Learning what a SpoVG family protein asks of a small helical binder

The target is a bacterial SpoVG family protein, a member of a family named after a sporulation gene, and the sequence used here may be one domain of it. The binder is a 91-residue minibinder built mainly from three helices. All structures and all binding outcomes described below were computed, not measured, so whether any of these designs really binds is unknown.

Target sequence: MDSMTLNIPISDVKVRLVNNGTDALVAWASCVVSGAIKLDNIAIRRGQDGSLFLTYPNKRIEPTGRTHSYFHPISSEAAEAVQNAILTQLAALARAAQAQEDRVS

Starting design: SKFARVIIALVASIQAAEDDINEDDVIDLVLSAIDEMESEEEKKRFFRRILRQLRRLAKKNPKFRKRVRRFIRKLKRRAGKKYPVLRRFLQ

In its modelled pose, the starting design lays its first helix along a target helix and the neighbouring strands. The binder's Ile8 rests on the target's Val26 and Leu90, Ala12 sits against Leu90 and Ala91, and Val11 covers Ser51 and Leu52. Gln15 touches Ser51, Leu52 and Leu87, and its side chain also hydrogen-bonds to the backbone of Leu52. Near the start of the same helix, Arg5 lies on the target's Ala97 and forms a salt bridge with Glu101. The binder's second helix reaches the far end of the target helix, where Leu29 meets Arg95 and Gln98 and Ser32 hydrogen-bonds to Asp102. The third helix covers the stretch around the target's Asp49 and Ser51, using Gln53, Arg56, Leu57 and Lys60, with Asn61 just beyond it. This design is the first "current lead", and each mutant below is compared with whichever design holds that place at the time.

After histidine in place of Leu57, the binder is predicted to hold on to the target more loosely than the current lead does, so the lead stays. Position 57 is on the third helix, where leucine rests on the target's Ser51. Histidine still touches Ser51, and elsewhere the binder's Lys63 gains a salt bridge with the target's Glu80. A likely reason for the loss is that histidine is more polar than leucine and gives up some of the greasy contact, which the new salt bridge does not make good.

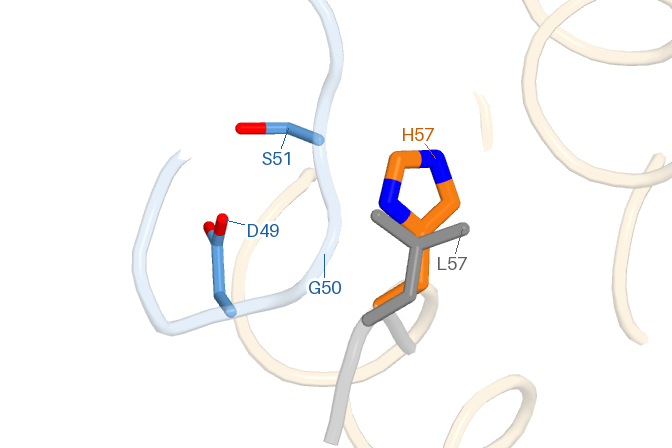
Close-up of histidine in place of Leu57, with the old side chain in gray, the new one in orange, and the target's Asp49, Gly50 and Ser51 in blue. The close-ups each come from a single predicted structure, whose polar contacts are dashed; only those that persist from model to model count as bonds in the text.

The predicted effect of aspartate in place of Ser32 on binding, judged against the current lead, is neutral, and the lead is kept. Ser32 is on the second helix and hydrogen-bonds to the target's Asp102. Aspartate loses that bond and places a negative charge near another negative charge. The binder's Arg56 also ends up close to the target's Arg46, a second pairing of like charges. Both changes look unfavorable, so the contacts do not explain why the prediction holds steady.

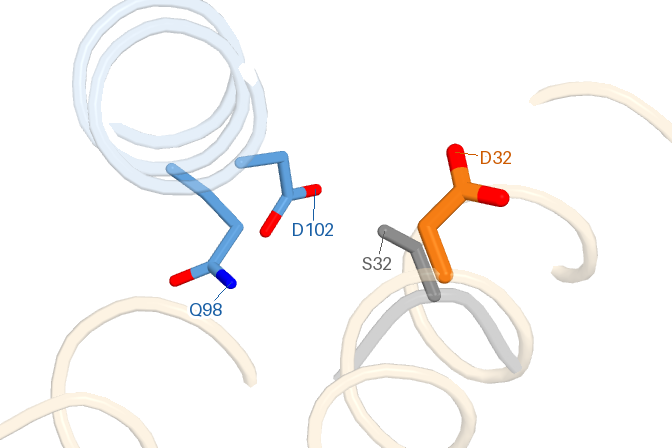
Close-up of aspartate in place of Ser32, with the target's Gln98 and Asp102.

It is arginine in place of Gln15 whose consequences for binding come next: predicted binding worsens greatly, and the lead is unchanged. Gln15 is on the first helix, in the middle of the interface, touching the target's Ser51, Leu52 and Leu87 and hydrogen-bonding to the backbone of Leu52. With arginine, the model no longer settles on a trustworthy arrangement of the two proteins, so there are no new contacts to read. Presumably the longer, charged side chain is a poor fit for a place where a medium-sized neutral one sat beside two leucines.

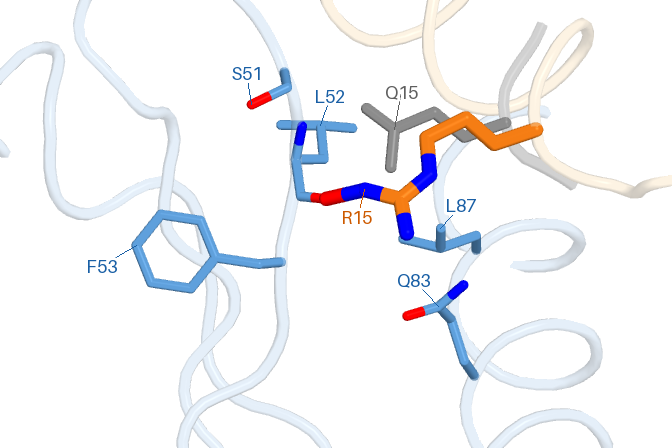
Close-up of arginine in place of Gln15, with the target's Ser51, Leu52, Phe53, Gln83 and Leu87.

Carrying asparagine in place of Ile8, the binder is predicted to be badly impaired in binding relative to the current lead, which stays in place. Ile8 is on the first helix and rests on the target's Val26 and Leu90, an oily patch. The mutant has no pose that can be relied on. The plausible reason is polarity: asparagine brings an amide to a spot where isoleucine met two hydrocarbon side chains.

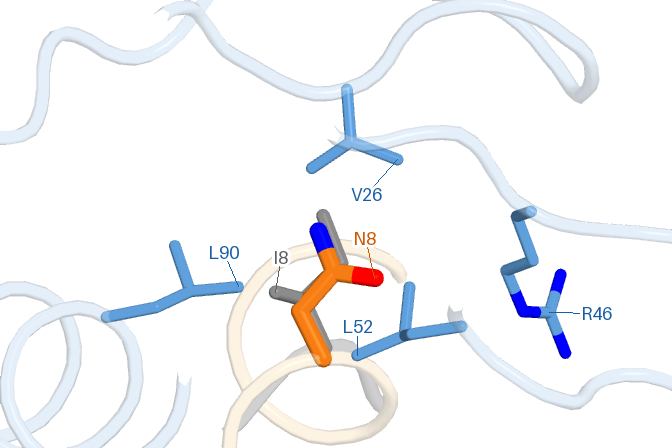
Close-up of asparagine in place of Ile8, laid onto the earlier design's pose, with the target's Val26, Arg46, Leu52 and Leu90.

With aspartate in place of Glu18, binding to the target is presumably maintained, and the lead does not change. Position 18 is in the loop after the first helix. Glutamate makes only marginal contact with the target's Thr88, and the shorter aspartate makes no lasting contact at all. Since so little was there to lose, an unchanged prediction is what one would expect.

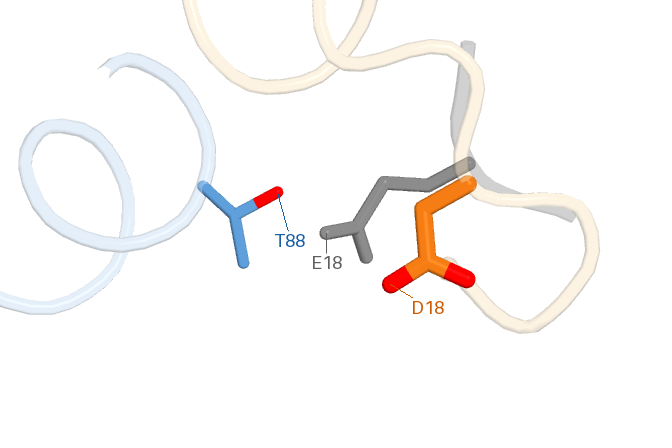
Close-up of aspartate in place of Glu18, with the target's Thr88.

After leucine in place of Ala12, the binder is predicted to bind much more loosely, and the lead remains as it was. Ala12 is on the first helix, facing the target's Leu90 and Ala91. Leucine is just as oily, yet the model loses its confident placement of the binder. Size is the likely problem: the helix seems to lie too close to the target here for a bulkier side chain.

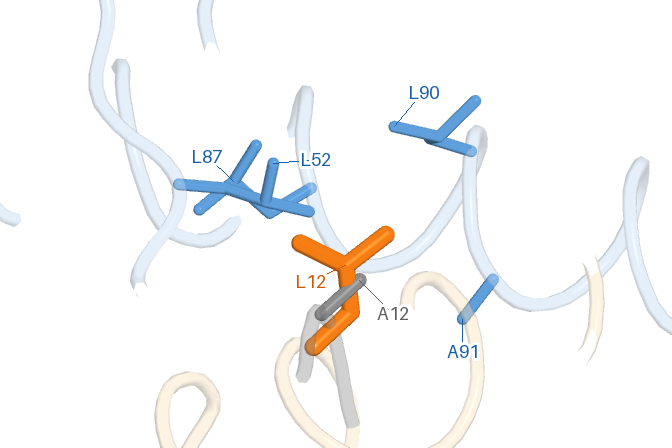
Close-up of leucine in place of Ala12, with the target's Leu52, Leu87, Leu90 and Ala91.

After two mutations together, leucine in place of Ala17 and tyrosine in place of Glu36, the binder is predicted to hold on to the target far more loosely than the current lead does, so neither is carried forward. Ala17 is in the loop after the first helix and only grazes the target's Asn84. Glu36 is on the second helix, with its negative charge near that of Asp102. Removing that like-charge pairing might have been expected to help, but the double mutant yields no dependable pose. Because the two mutations were made together, the damage cannot be assigned to either one.

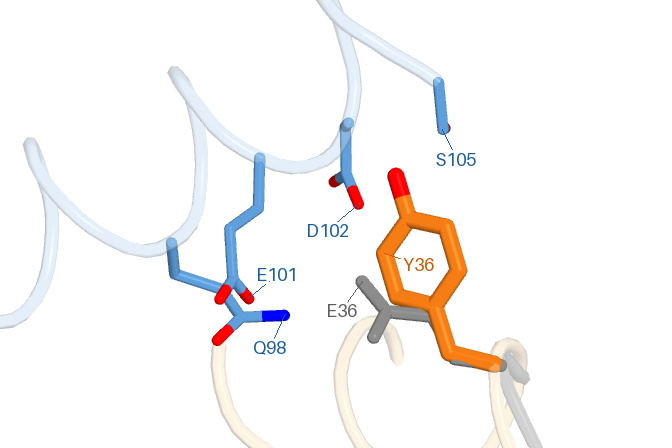
Close-up of tyrosine in place of Glu36, laid onto the earlier design's pose, with the target's Gln98, Glu101, Asp102 and Ser105.

The predicted effect of methionine in place of Lys60 on binding, judged against the current lead, is neutral, and the lead stays. Lys60 is on the third helix and lies against the target's Asp49. Methionine keeps that contact without the positive charge, although the nearby Asn61 loses its hydrogen bond to Asp49. It seems that a long side chain lying over Asp49 is enough here, with or without a charge.

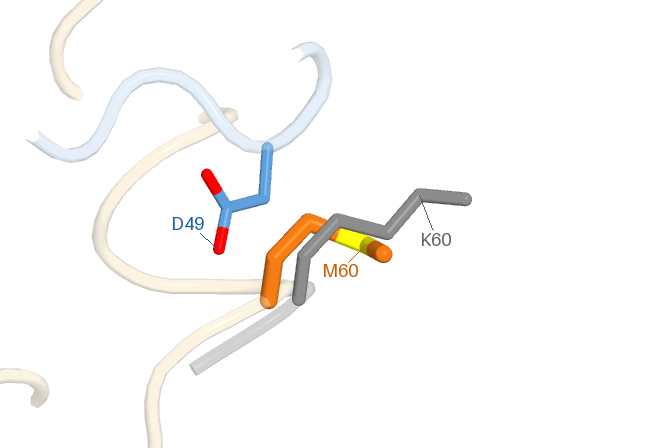
Close-up of methionine in place of Lys60, with the target's Asp49.

It is a pair of mutations, asparagine in place of Glu18 and alanine in place of Asn61, whose consequences are reported now: predicted binding holds, and the lead is retained. In the loop after the first helix, Asn18 gains a hydrogen bond to the target's Thr88. Just past the third helix, Ala61 loses the hydrogen bond that Asn61 made to Asp49 and keeps only a faint contact. One bond gained and one lost may roughly cancel, but the pair does not show what each mutation does alone.

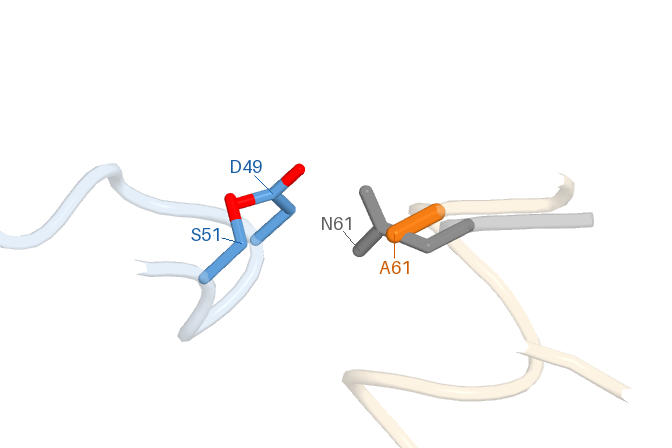
Close-up of alanine in place of Asn61, with the target's Asp49 and Ser51.

Carrying threonine in place of Ala12, the binder is, in relation to the current lead, predicted to be severely impaired in binding, and the lead is kept. This is the same first-helix position where leucine was tried, facing the target's Leu90 and Ala91. Threonine is smaller than leucine but still larger than alanine, and again no convincing pose emerges. Both results fit the idea that there is little spare room here.

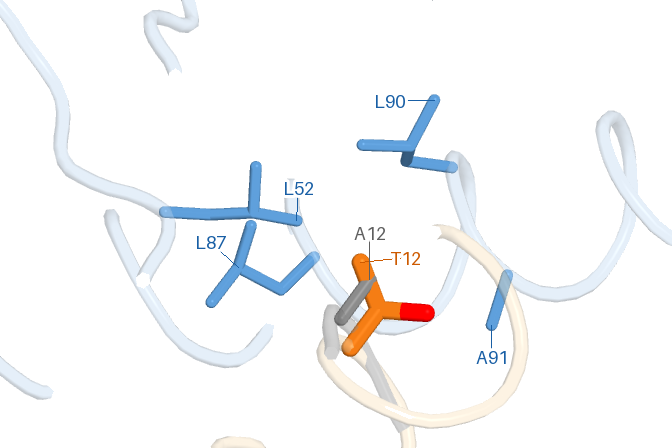
Close-up of threonine in place of Ala12, with the target's Leu52, Leu87, Leu90 and Ala91.

With methionine in place of Ile8, binding to the target is presumably reduced, and the lead stands. Methionine keeps the contact with the target's Leu90 but exchanges Val26 for Leu17. Elsewhere, the binder's Val11 loses its contact with Ser51, and Gln53 loses its hydrogen bond to Arg46. Methionine is oily too, so polarity is unlikely to be the main issue this time. Its longer, unbranched shape probably fills the spot less well than isoleucine does.

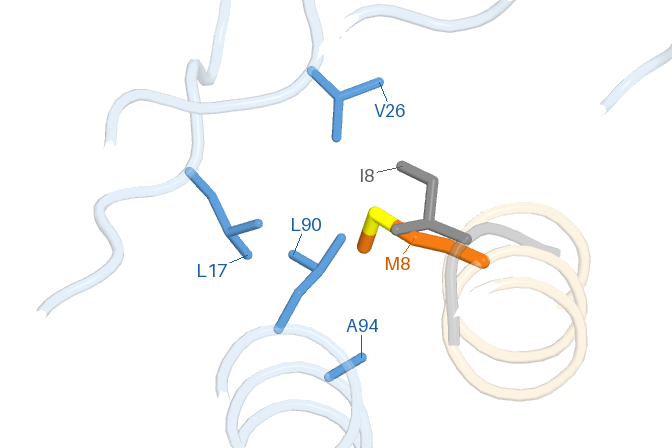
Close-up of methionine in place of Ile8, with the target's Leu17, Val26, Leu90 and Ala94.

After leucine in place of Arg5, the binder is predicted to bind more tightly, and this mutant becomes the current lead. Position 5 is near the start of the first helix. Arginine touched the target's Ala97 and formed a salt bridge with Glu101. Leucine gives up the salt bridge but touches Ala97, Gln98 and Glu101, while the binder's Asn61 loses its hydrogen bond to Asp49. The inference is that broader nonpolar contact along the target helix is worth more here than one pair of opposite charges.

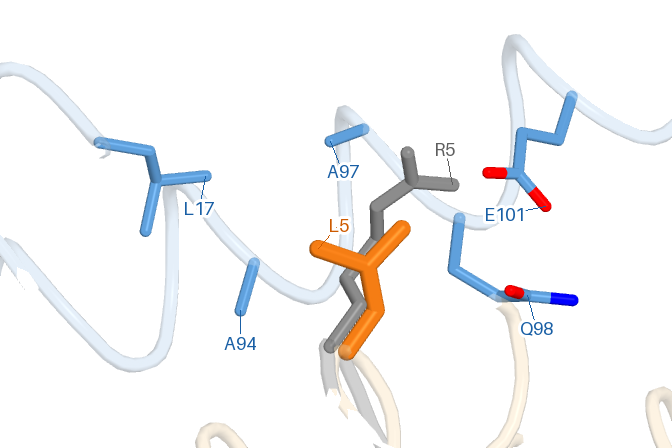
Close-up of leucine in place of Arg5, with the target's Leu17, Ala94, Ala97, Gln98 and Glu101.

After valine in place of Ala16, the binder is predicted to hold on to the target more tightly than the current lead does, so valine joins Leu5 in the new lead. Position 16 is where the first helix gives way to the loop. Alanine touched only the target's Leu87, whereas valine reaches both Leu87 and Asn84. Ala12 loses its contact with Leu90, and Arg56 loses its hydrogen bond to the backbone of Gln48. Even so, the extra oily surface beside Leu87 probably accounts for the gain.

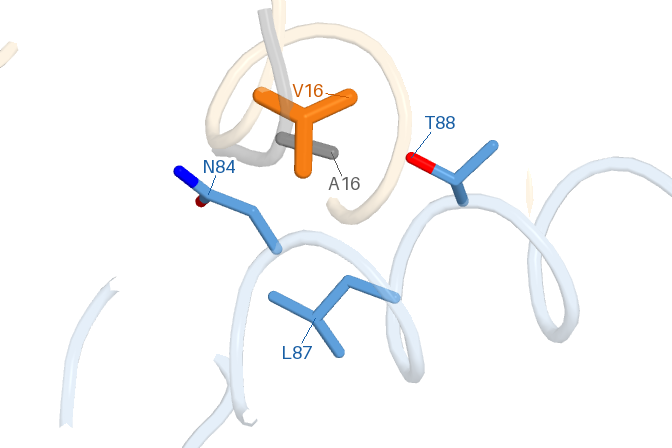
Close-up of valine in place of Ala16, with the target's Asn84, Leu87 and Thr88.

The predicted effect of leucine in place of Asp20 together with threonine in place of Leu29, judged against the current lead, is an improvement, and both are carried forward. Asp20, in the loop, had no lasting contact with the target, while Leu20 rests on Asn84. On the second helix, Leu29 lay against Arg95, and Thr29 keeps that contact and adds a hydrogen bond to the same residue. Ala12 is again in contact with Leu90, the backbone of Ala17 hydrogen-bonds to Asn84, and Arg56 is no longer near the like charge of Arg46. Both new side chains make plausible contributions, but the gain belongs to the pair.

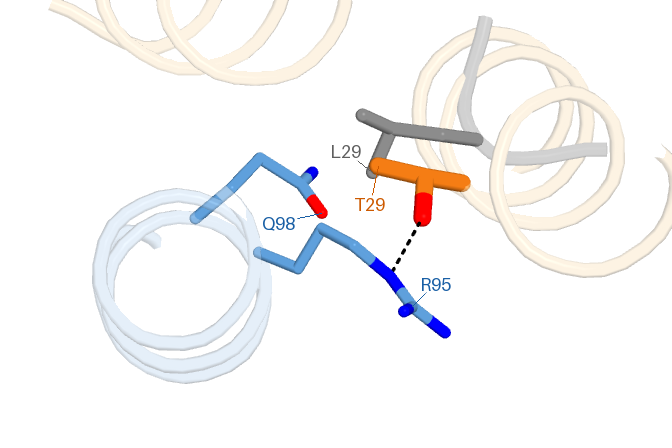
Close-up of threonine in place of Leu29, with the target's Arg95 and Gln98.

It is tyrosine in place of Phe3 whose consequences are considered here: predicted binding holds, and the lead does not change. Position 3 is at the start of the first helix, and neither side chain has a lasting contact with the target. Elsewhere, Asp25 forms a salt bridge with Arg95, Thr29 touches Gln98, and Ser32 hydrogen-bonds to Asp102, while Asn61 loses its bond to the backbone of Asp49. A neutral result suits a residue that makes no steady contact with the target, though the contacts do not show why these other shifts add up to no change.

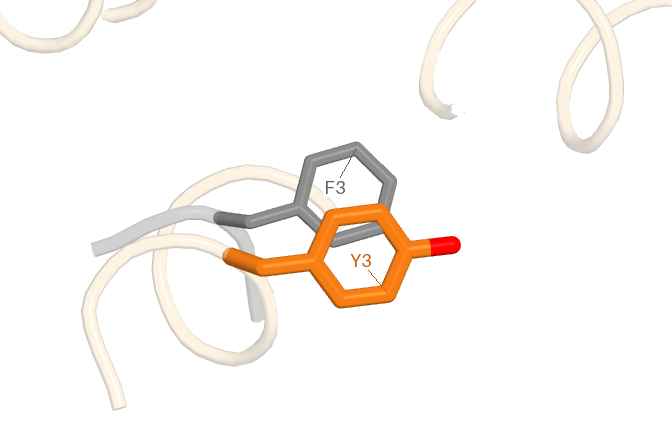
Close-up of tyrosine in place of Phe3, where no target residue is close enough to be drawn.

Carrying glutamate in place of Asp25, the binder is, in relation to the current lead, predicted to be unchanged in binding, and the lead remains. Asp25 is on the second helix and makes slight contact with the target's Arg95. The longer glutamate forms a salt bridge with it, while Arg56 again comes close to Arg46. A salt bridge may bring little net benefit, since both partners must give up water to form it.

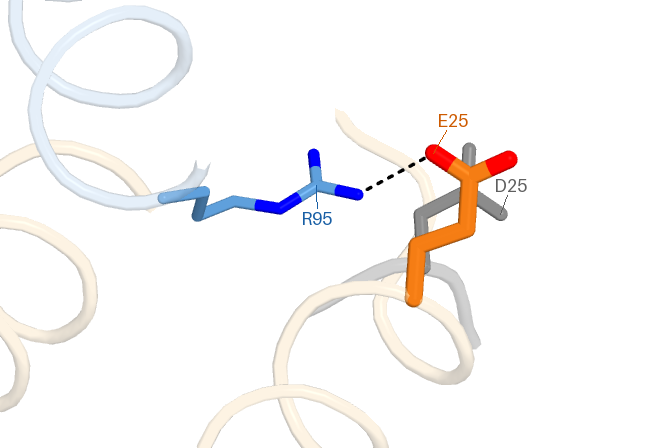
Close-up of glutamate in place of Asp25, with the target's Arg95.

With arginine in place of Lys60, binding to the target is presumably maintained, and the lead keeps its place. Like lysine, arginine lies against the target's Asp49, and its side chain adds a hydrogen bond to the backbone of Gln48. The extra bond brings no predicted gain. Neither methionine nor arginine shifts the prediction away from that of lysine, which suggests that the position is tolerant.

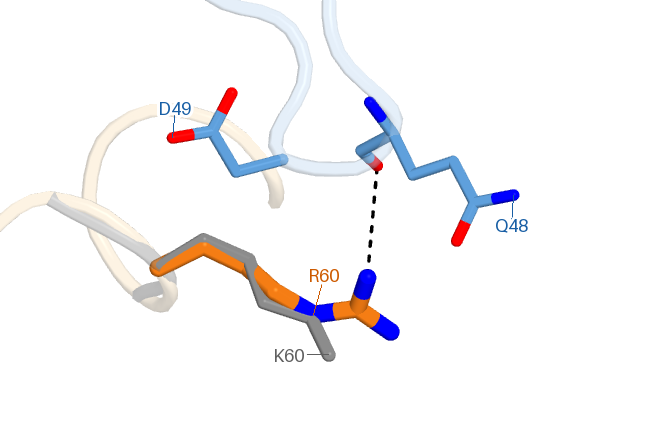
Close-up of arginine in place of Lys60, with the target's Gln48 and Asp49.

The overall best design is therefore the lead that carries Leu5, Val16, Leu20 and Thr29, and it is predicted to bind far better than the starting design.

Best design: SKFALVIIALVASIQVAEDLINEDDVIDTVLSAIDEMESEEEKKRFFRRILRQLRRLAKKNPKFRKRVRRFIRKLKRRAGKKYPVLRRFLQ

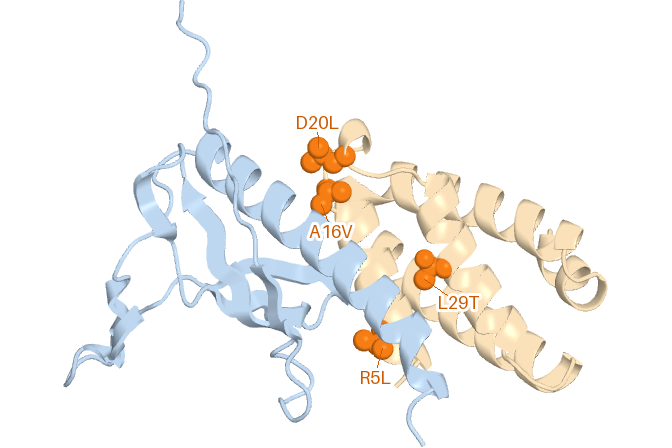
The whole complex of the best design, with the target in pale blue, the binder in pale orange, and the side chains that differ from the start shown as orange spheres.

What does this target want from a binder? The predictions favor a first helix that lies close along the target helix from Leu87 to Gln98 and presents mostly oily side chains. Position 8 wants a branched, nonpolar residue: isoleucine is predicted to outperform methionine and to far outperform asparagine. Position 12 wants alanine, since both larger replacements are predicted to be very costly. Position 15 favors neutral glutamine over arginine. Leucine at position 5 and valine at position 16 each improve the prediction, probably by extending nonpolar contact, and on the third helix leucine at position 57 is preferred to histidine. Leucine at position 20 and threonine at position 29 are favored as a pair, with their separate shares unknown.

Other positions are more forgiving. The changes tried at positions 25, 32 and 60 leave the prediction about where it was, as does shortening Glu18, so an added charge or hydrogen bond there should not be counted on to help. The predictions advise against bulk at position 12, and against asparagine at position 8 or arginine at position 15, where the first helix meets the target's oily surface. They also count against combining leucine at position 17 with tyrosine at position 36, though which of the two does the harm remains open.